Biochemist: The target is the RNA-binding PUA-like domain-containing protein of the rRNA small subunit methyltransferase F type, from bacteria.

Target sequence: MNEIEIFLSSLEERFGIQRECFHKYHLFSRSNDIWCVTKEASDVEFKHVIRRGIRIARVFPHSVRPTTNAIQIFGHLVSKNSLELDEKATRLFLAGKTVDVKPLAGITDGFVVAFYKHYALGVGLLKGSKLKSQVPRSRRVLDSKEIVNHRIEN

Starting minibinder: DLEKEIKEYIIKNFLNDLYRDVKKKTKDKKLLKKVKEYLDELYKELVSLEESKEISSRLLGYGFYEKN

Backbone model:
Amino acid sequence: MNEIEIFLSSLEERFGIQRECFHKYHLFSRSNDIWCVTKEASDVEFKHVIRRGIRIARVFPHSVRPTTNAIQIFGHLVSKNSLELDEKATRLFLAGKTVDVKPLAGITDGFVVAFYKHYALGVGLLKGSKLKSQVPRSRRVLDSKEIVNHRIEN
Amino acid sequence: DLEKEIKEYIIKNFLNDLYRDVKKKTKDKKLLKKVKEYLDELYKELVSLEESKEISSRLLGYGFYEKN
């Protein structure tokens, strides 16, 4: 089974994201990453291409894991193993902190998608009533009160 | 408004990833400056969009490239 099939199966099994949702995209592997681009963009020939599409997964020896980009882009397709955070918990989650959560009907321990209203924030690791944020270090908000101070990096 | 802050945060994350990918492929400081200026303008356009699906569509669109 190739790494793209493993990834799509894991999204369907854990998060209920149907494989058919990706039919309008072109998925391709490059090195240890899986990329996603619209079919229109994948068919265009360019003289000088630096980047095409968005990285949606990382490939490891024993797993294929969604990126935070993938969760934020495709979060609206998640139908299970997700939970809503209030404002305080959202700010802590984006800072990379562990947050306390209420008992969750139908949600099992493991990776879950955290939401604030209509926005998927990323993946957290759920164990009982504790949700450990998996927001990558490079994306963590250093001050939970100032989410928007990030600039495009030099 | 936290919703607006989260929208801008998500957009910045995608654009920072794109800029990092460009920095891996070139050391040309003039090109990097042009790319950064382009991304700053793209940021303004994306923040003006109302729906997260519209933002996602723009980000999943064409790959970034340089024409010489």

Structural biologist: All structures and binding effects here are computed, and would need to be confirmed by experiment.

Biochemist: If the binder carried E3N, E5K, N13L and Y65L, would it bind more strongly?

Structural biologist: No, binding is predicted to weaken. In the binder's first helix, E3 and E5 lose their salt bridges to the target's K117 and R91. L13 shifts from target R139 to T68, and L65, on the binder's strand, from F46 to I50. The lost charge pairs are plausible culprits, but no change is isolated.

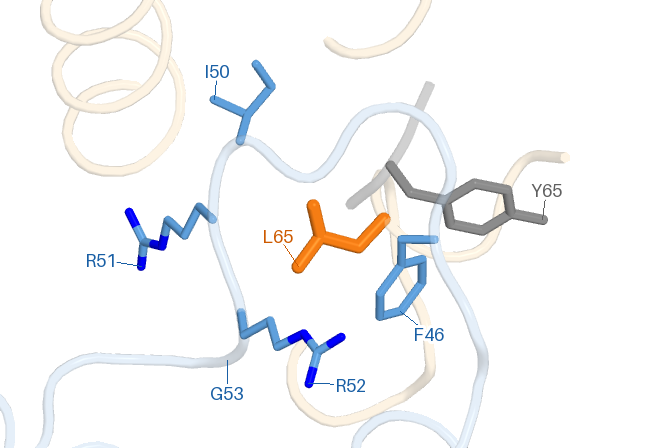
Y65L near target F46 and I50, with the old binder overlaid on the new pose, the old side chain gray, the new orange and target residues blue. Here and below, any dashes link polar atoms that lie close in one sampled model; the discussion ignores those that don't recur across predictions.

Biochemist: What do L2E and E3P do to affinity?

Structural biologist: They lower it sharply in the prediction, and the binder finds no reliable placement. In the parent, the best design so far, L2 rests against target E87, T90 and Y116. Glutamate there could repel E87, while proline cannot keep the K117 salt bridge.

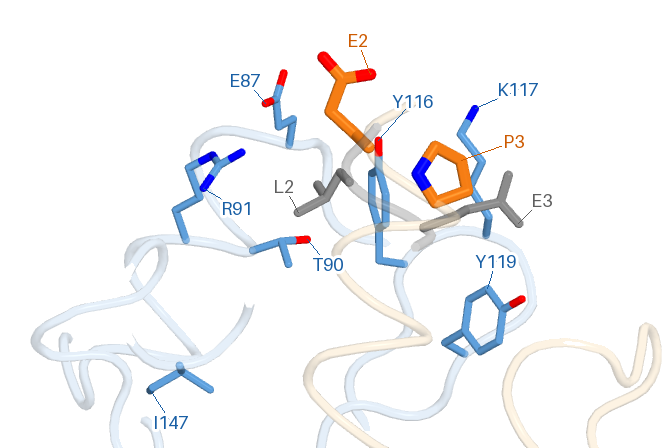
L2E and E3P with target E87, T90, Y116 and K117.

Biochemist: Can I order Y65H without worrying about losing binding?

Structural biologist: Yes, predicted binding holds steady. The new ring touches target V49 instead of F46, so tyrosine seems dispensable here. With no gain, the parent stays.

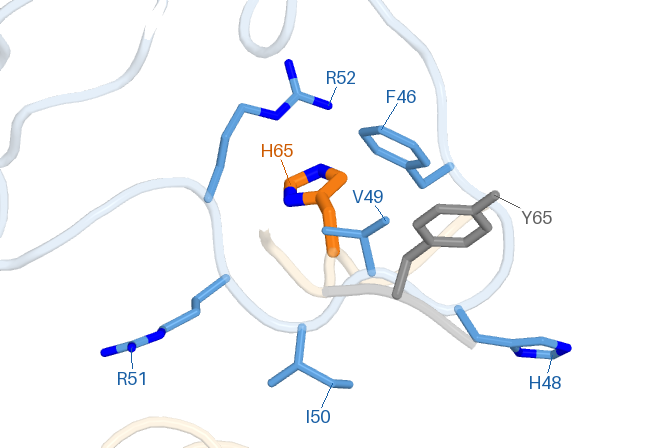
Y65H beside target F46 and V49.

Biochemist: How should the candidate with F14I and S56N rank against the parent?

Structural biologist: Above it in predicted binding, so it becomes the parent. In the first helix, F14 touches target I54, N69 and I73, while the smaller I14 keeps I73. From the third helix, N56 maintains serine's contact with I73 and adds a hydrogen bond to its backbone. Better fit or the new bond could explain the gain.

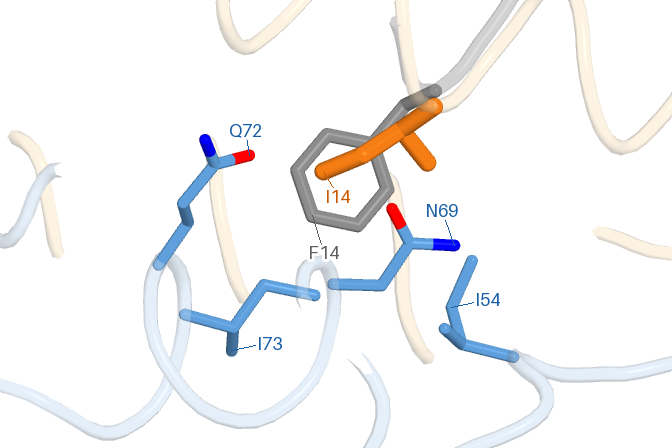
F14I among target I54, N69, Q72 and I73.

Biochemist: Could K7F give the binder a tighter hold?

Structural biologist: No, the modelled hold is looser. Both side chains lie against target Y119, so the ring finds no new partner. Elsewhere some contacts appear and others go, including binder L60's with target I73.

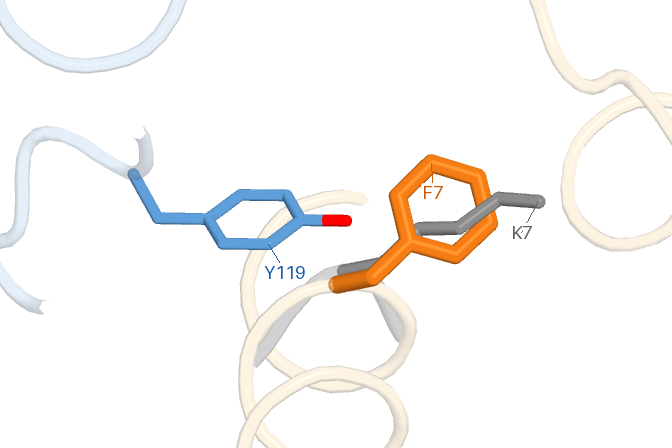
K7F next to target Y119.

Biochemist: Is N16D a gain, a loss or neutral for binding?

Structural biologist: Neutral, as computed. The first helix's N16 leans on target I152, whereas aspartate only grazes I152 and E153. That contact seems to matter little.

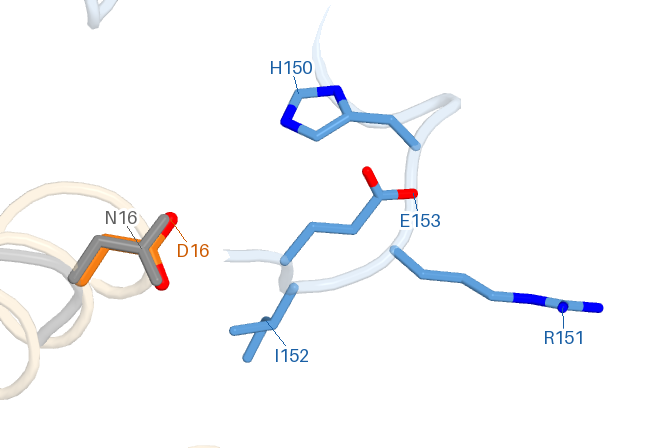
N16D near target I152 and E153.

Biochemist: If the binder carried K67E, would binding strengthen?

Structural biologist: No, it is expected to stay about the same. Neither residue makes a lasting target contact from this terminal loop, which probably explains why reversing the charge does so little.

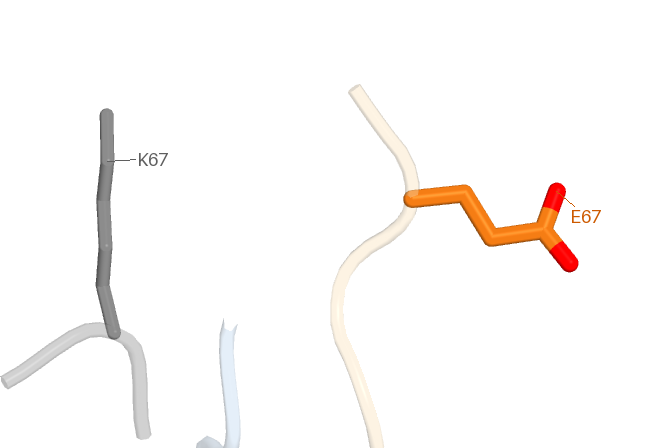
K67E, with the old binder overlaid on the new pose and no target residue close enough to draw.

Biochemist: What do D21E, S57E, G63A and K67E together do to affinity?

Structural biologist: They raise predicted affinity, and all are carried forward. In the first helix, D21 already pairs with target R55; the longer E21 forms salt bridges with both R51 and R55 and reaches W35. In the third helix, E57 gains a hydrogen bond to target Y25. A63, like glycine, only brushes target R51 and R52, and E67 remains free. The new polar contacts look helpful, though their effects cannot be separated.

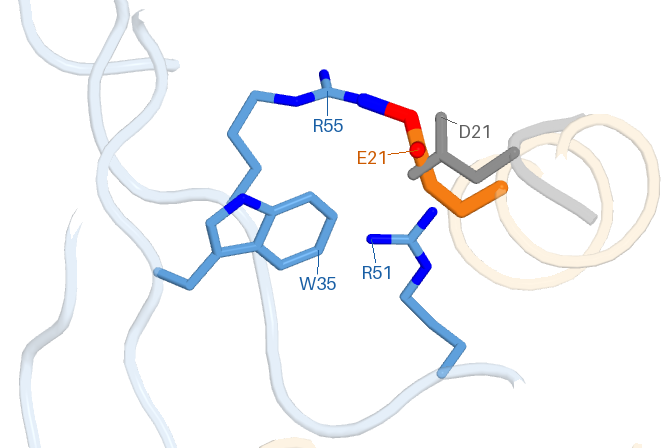
D21E with target W35, R51 and R55.

Biochemist: Can I order N13G without risking binding?

Structural biologist: Yes, predicted binding improves, making this the new parent. N13 sits against target R139, which glycine hardly reaches. Removing the side chain may relieve crowding, since glycine usually costs a helix stability, but the contacts alone don't explain the gain.

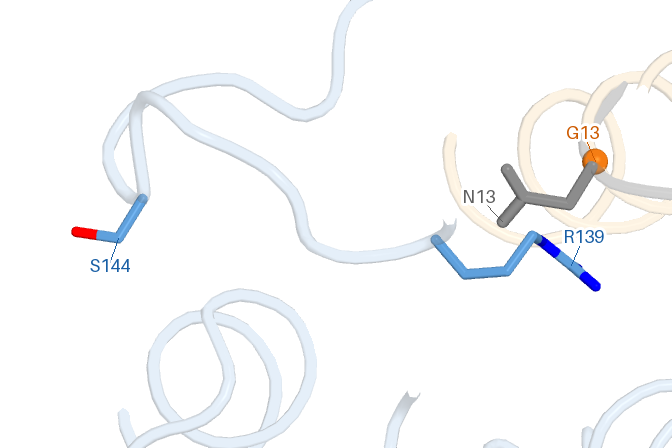
N13G near target R139 and S144.

Biochemist: Where does a candidate with E3Y, K23R, L31Y and L60I rank?

Structural biologist: Below the parent in predicted binding. Y3 adds contact with target H118 but forfeits the K117 salt bridge. R23 loses a hydrogen bond to the backbone of target N154, while Y31, in the second helix, still touches I50. I60 stays by target Y25, C36, I73 and F74, but loses I54 and the backbone hydrogen bond with T38. Any of these losses could contribute.

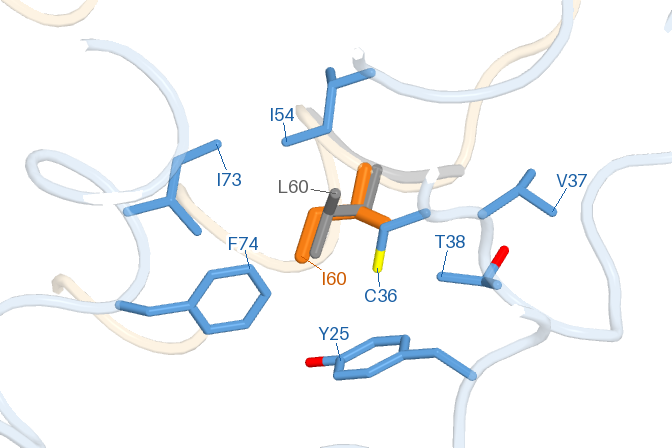
L60I among target Y25, C36, T38, I54, I73 and F74.

Biochemist: Could L2V, L15F, R20L and K53R tighten the hold?

Structural biologist: No, the predicted hold is far looser. The shorter V2 no longer reaches target T90, F15 leaves I152, and L20 cannot keep arginine's salt bridge to E153. R53 remains near the like-charged target K24. The cost may be spread along the first helix.

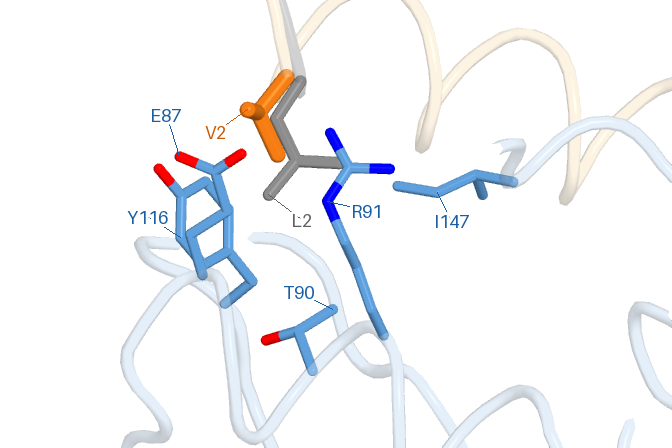
L2V beside target E87, T90 and Y116.

Biochemist: How would you label K7Y: gain, loss or neutral?

Structural biologist: A predicted loss. Tyrosine meets target Y119 just as lysine does, and binder L2 slips away from target T90. Both aromatics fare worse here, suggesting that a slender, charged side chain suits the position, though the contacts don't show why.

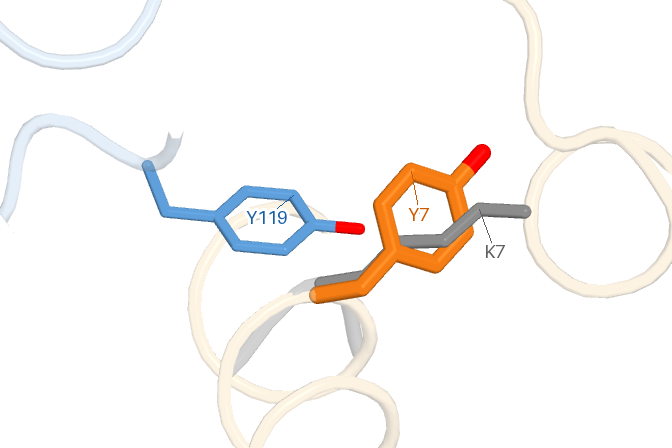
K7Y next to target Y119.

Biochemist: If the binder carried I10L and I14L, would binding get stronger?

Structural biologist: No, it is predicted to weaken greatly. Yet L10 still touches target Q72 and Y119, and L14 touches N69 and I73, as the parent's isoleucines do. Farther along the helix, E21 loses its salt bridge to target R51. Moving the side-chain branch points may disturb how the helix sits.

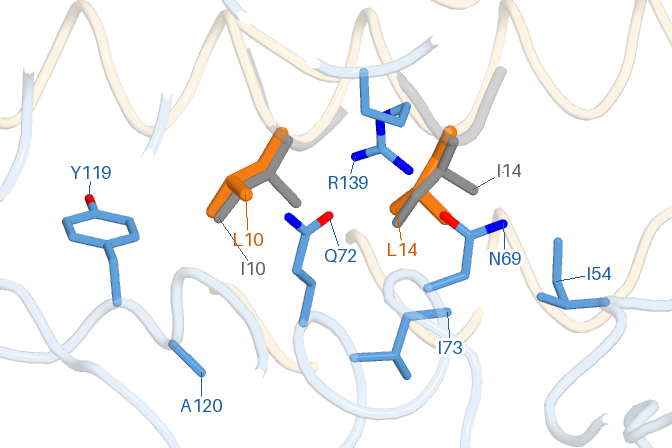
I10L and I14L with target N69, Q72, I73 and Y119.

Biochemist: What does I14L alone do to affinity?

Structural biologist: It lowers predicted affinity, though less than the pair does, which suggests that I10L adds its own cost. The target partners remain N69 and I73, so I infer that isoleucine's shape fits better there.

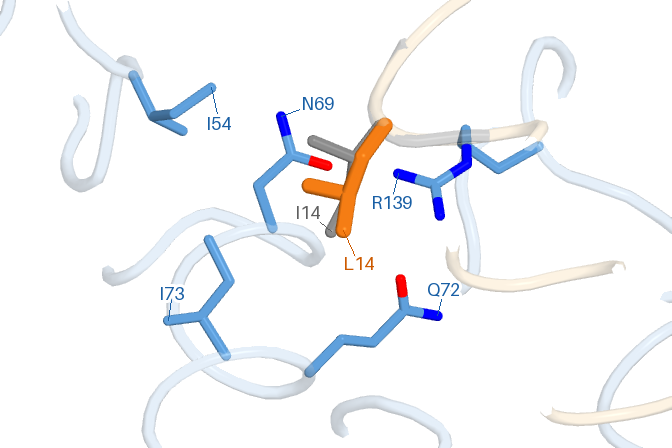
I14L beside target N69 and I73.

Biochemist: Can I order K36Q with D40E and keep binding?

Structural biologist: Yes, binding is expected to hold steady. Both second-helix positions lose hydrogen bonds to the backbone of target I152, and E40 loses steady contact altogether. Q36 still touches I152 and removes a positive charge near target R151, which may compensate. The parent stays.

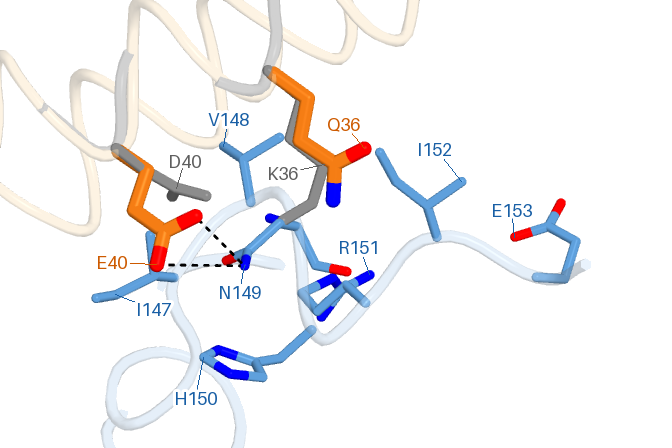
K36Q and D40E near target R151 and I152.

Biochemist: How does K24R rank against the parent?

Structural biologist: Level with it in predicted binding. Either residue puts a positive charge from the first helix near target R55, so any repulsion presumably persists.

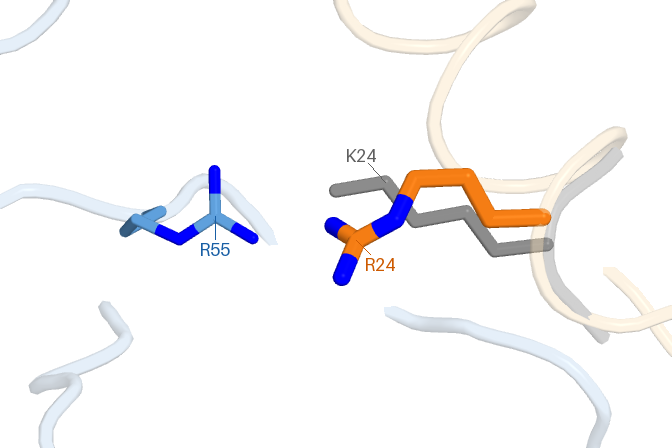
K24R near target R55.

Biochemist: Could L2F, I10L, N16Q and G61E give a tighter hold?

Structural biologist: No, a looser one is predicted. F2 adds contact with target R91 and Q16 with E153, L10 keeps the same partners, and E61 only skims the target from its loop. Meanwhile binder E21 loses its salt bridge to target R51. I10L is again a suspect, but isn't isolated.

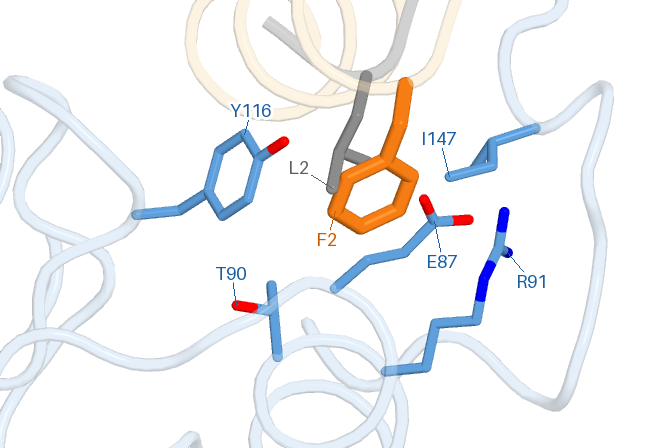
L2F among target E87, T90, R91 and Y116.

Biochemist: Gain, loss or neutral for E3Q, Y9R, I10L and D17Q?

Structural biologist: A large predicted loss. In the first helix, Y9 nestles against target L94, V141 and I147 and hydrogen-bonds to the backbone of R139; arginine keeps only V141, and its charge probably suits that greasy patch poorly. Q3 and Q17 give up salt bridges to target K117 and R139, and L10 loses Y119. The blame may well be shared.

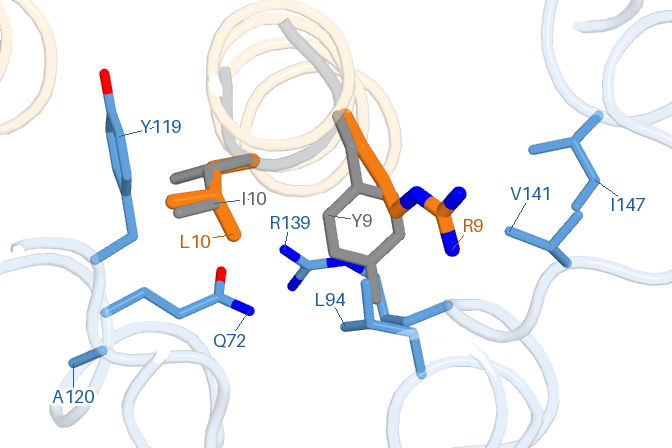
Y9R and I10L with target Q72, L94, Y119, R139, V141 and I147.

Biochemist: If the binder carried L15F and Y65D, would it bind more strongly?

Structural biologist: No, computed binding weakens. F15 keeps contact with target I152 and D65 with F46, although binder D40 loses touch with I152. Aspartate may be a poor neighbor for F46, or phenylalanine too bulky at position 15; the contacts don't settle it.

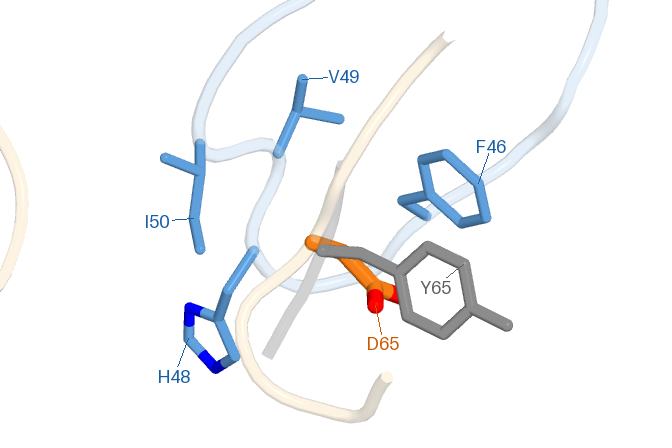
Y65D beside target F46, H48, V49 and I50.

Biochemist: Which design comes out best overall?

Structural biologist: The one carrying N13G, F14I, D21E, S56N, S57E, G63A and K67E. Its predicted binding is far better than the starting design's, and its interface is modelled with confidence.

Final sequence: DLEKEIKEYIIKGILNDLYREVKKKTKDKKLLKKVKEYLDELYKELVSLEESKEINERLLGYAFYEEN

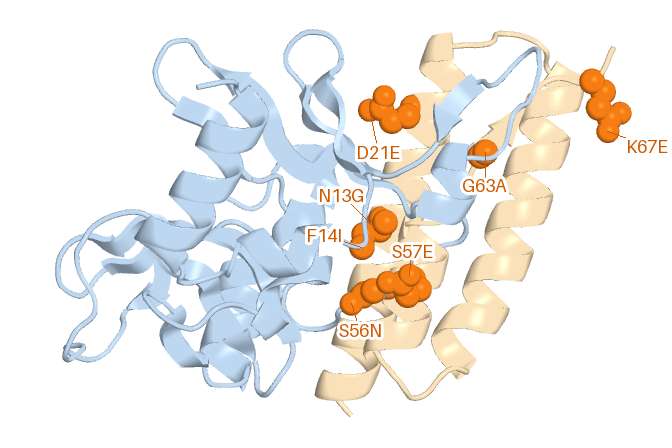
The final complex, with the target pale blue, the binder pale orange and side chains that differ from the start as orange spheres.

Biochemist: So what does this target want from a binder?

Structural biologist: The predictions favor a first helix with closely fitting nonpolar side chains: L2 against target T90 and Y116, I6 and I10 against Y119, Y9 on the L94, V141 and I147 patch, and I14 against I73. They also favor glycine over asparagine at binder position 13.

Around that core, the best design sets acidic side chains against the target's basic ones: E3 with K117, E5 with R91, D17 with R139, and E21 with R51 and R55. Binder R20 pairs with target E153. From the third helix, N56 and E57 hydrogen-bond to target I73 and Y25, and L60 sits among C36, I54, I73 and F74. Binder residues 62, 64 and 66 form backbone hydrogen bonds along the target's stretch from H48 to G53. Many of these preferences rest on contacts or grouped changes, so they are tentative.

The predictions argue against aromatics at binder position 7, leucine at 14 and probably at 10, and combinations that strip the first helix of its salt bridges or its packing at 2 and 9. They are tolerant of N16D, K24R, Y65H, K67E and the K36Q and D40E pair.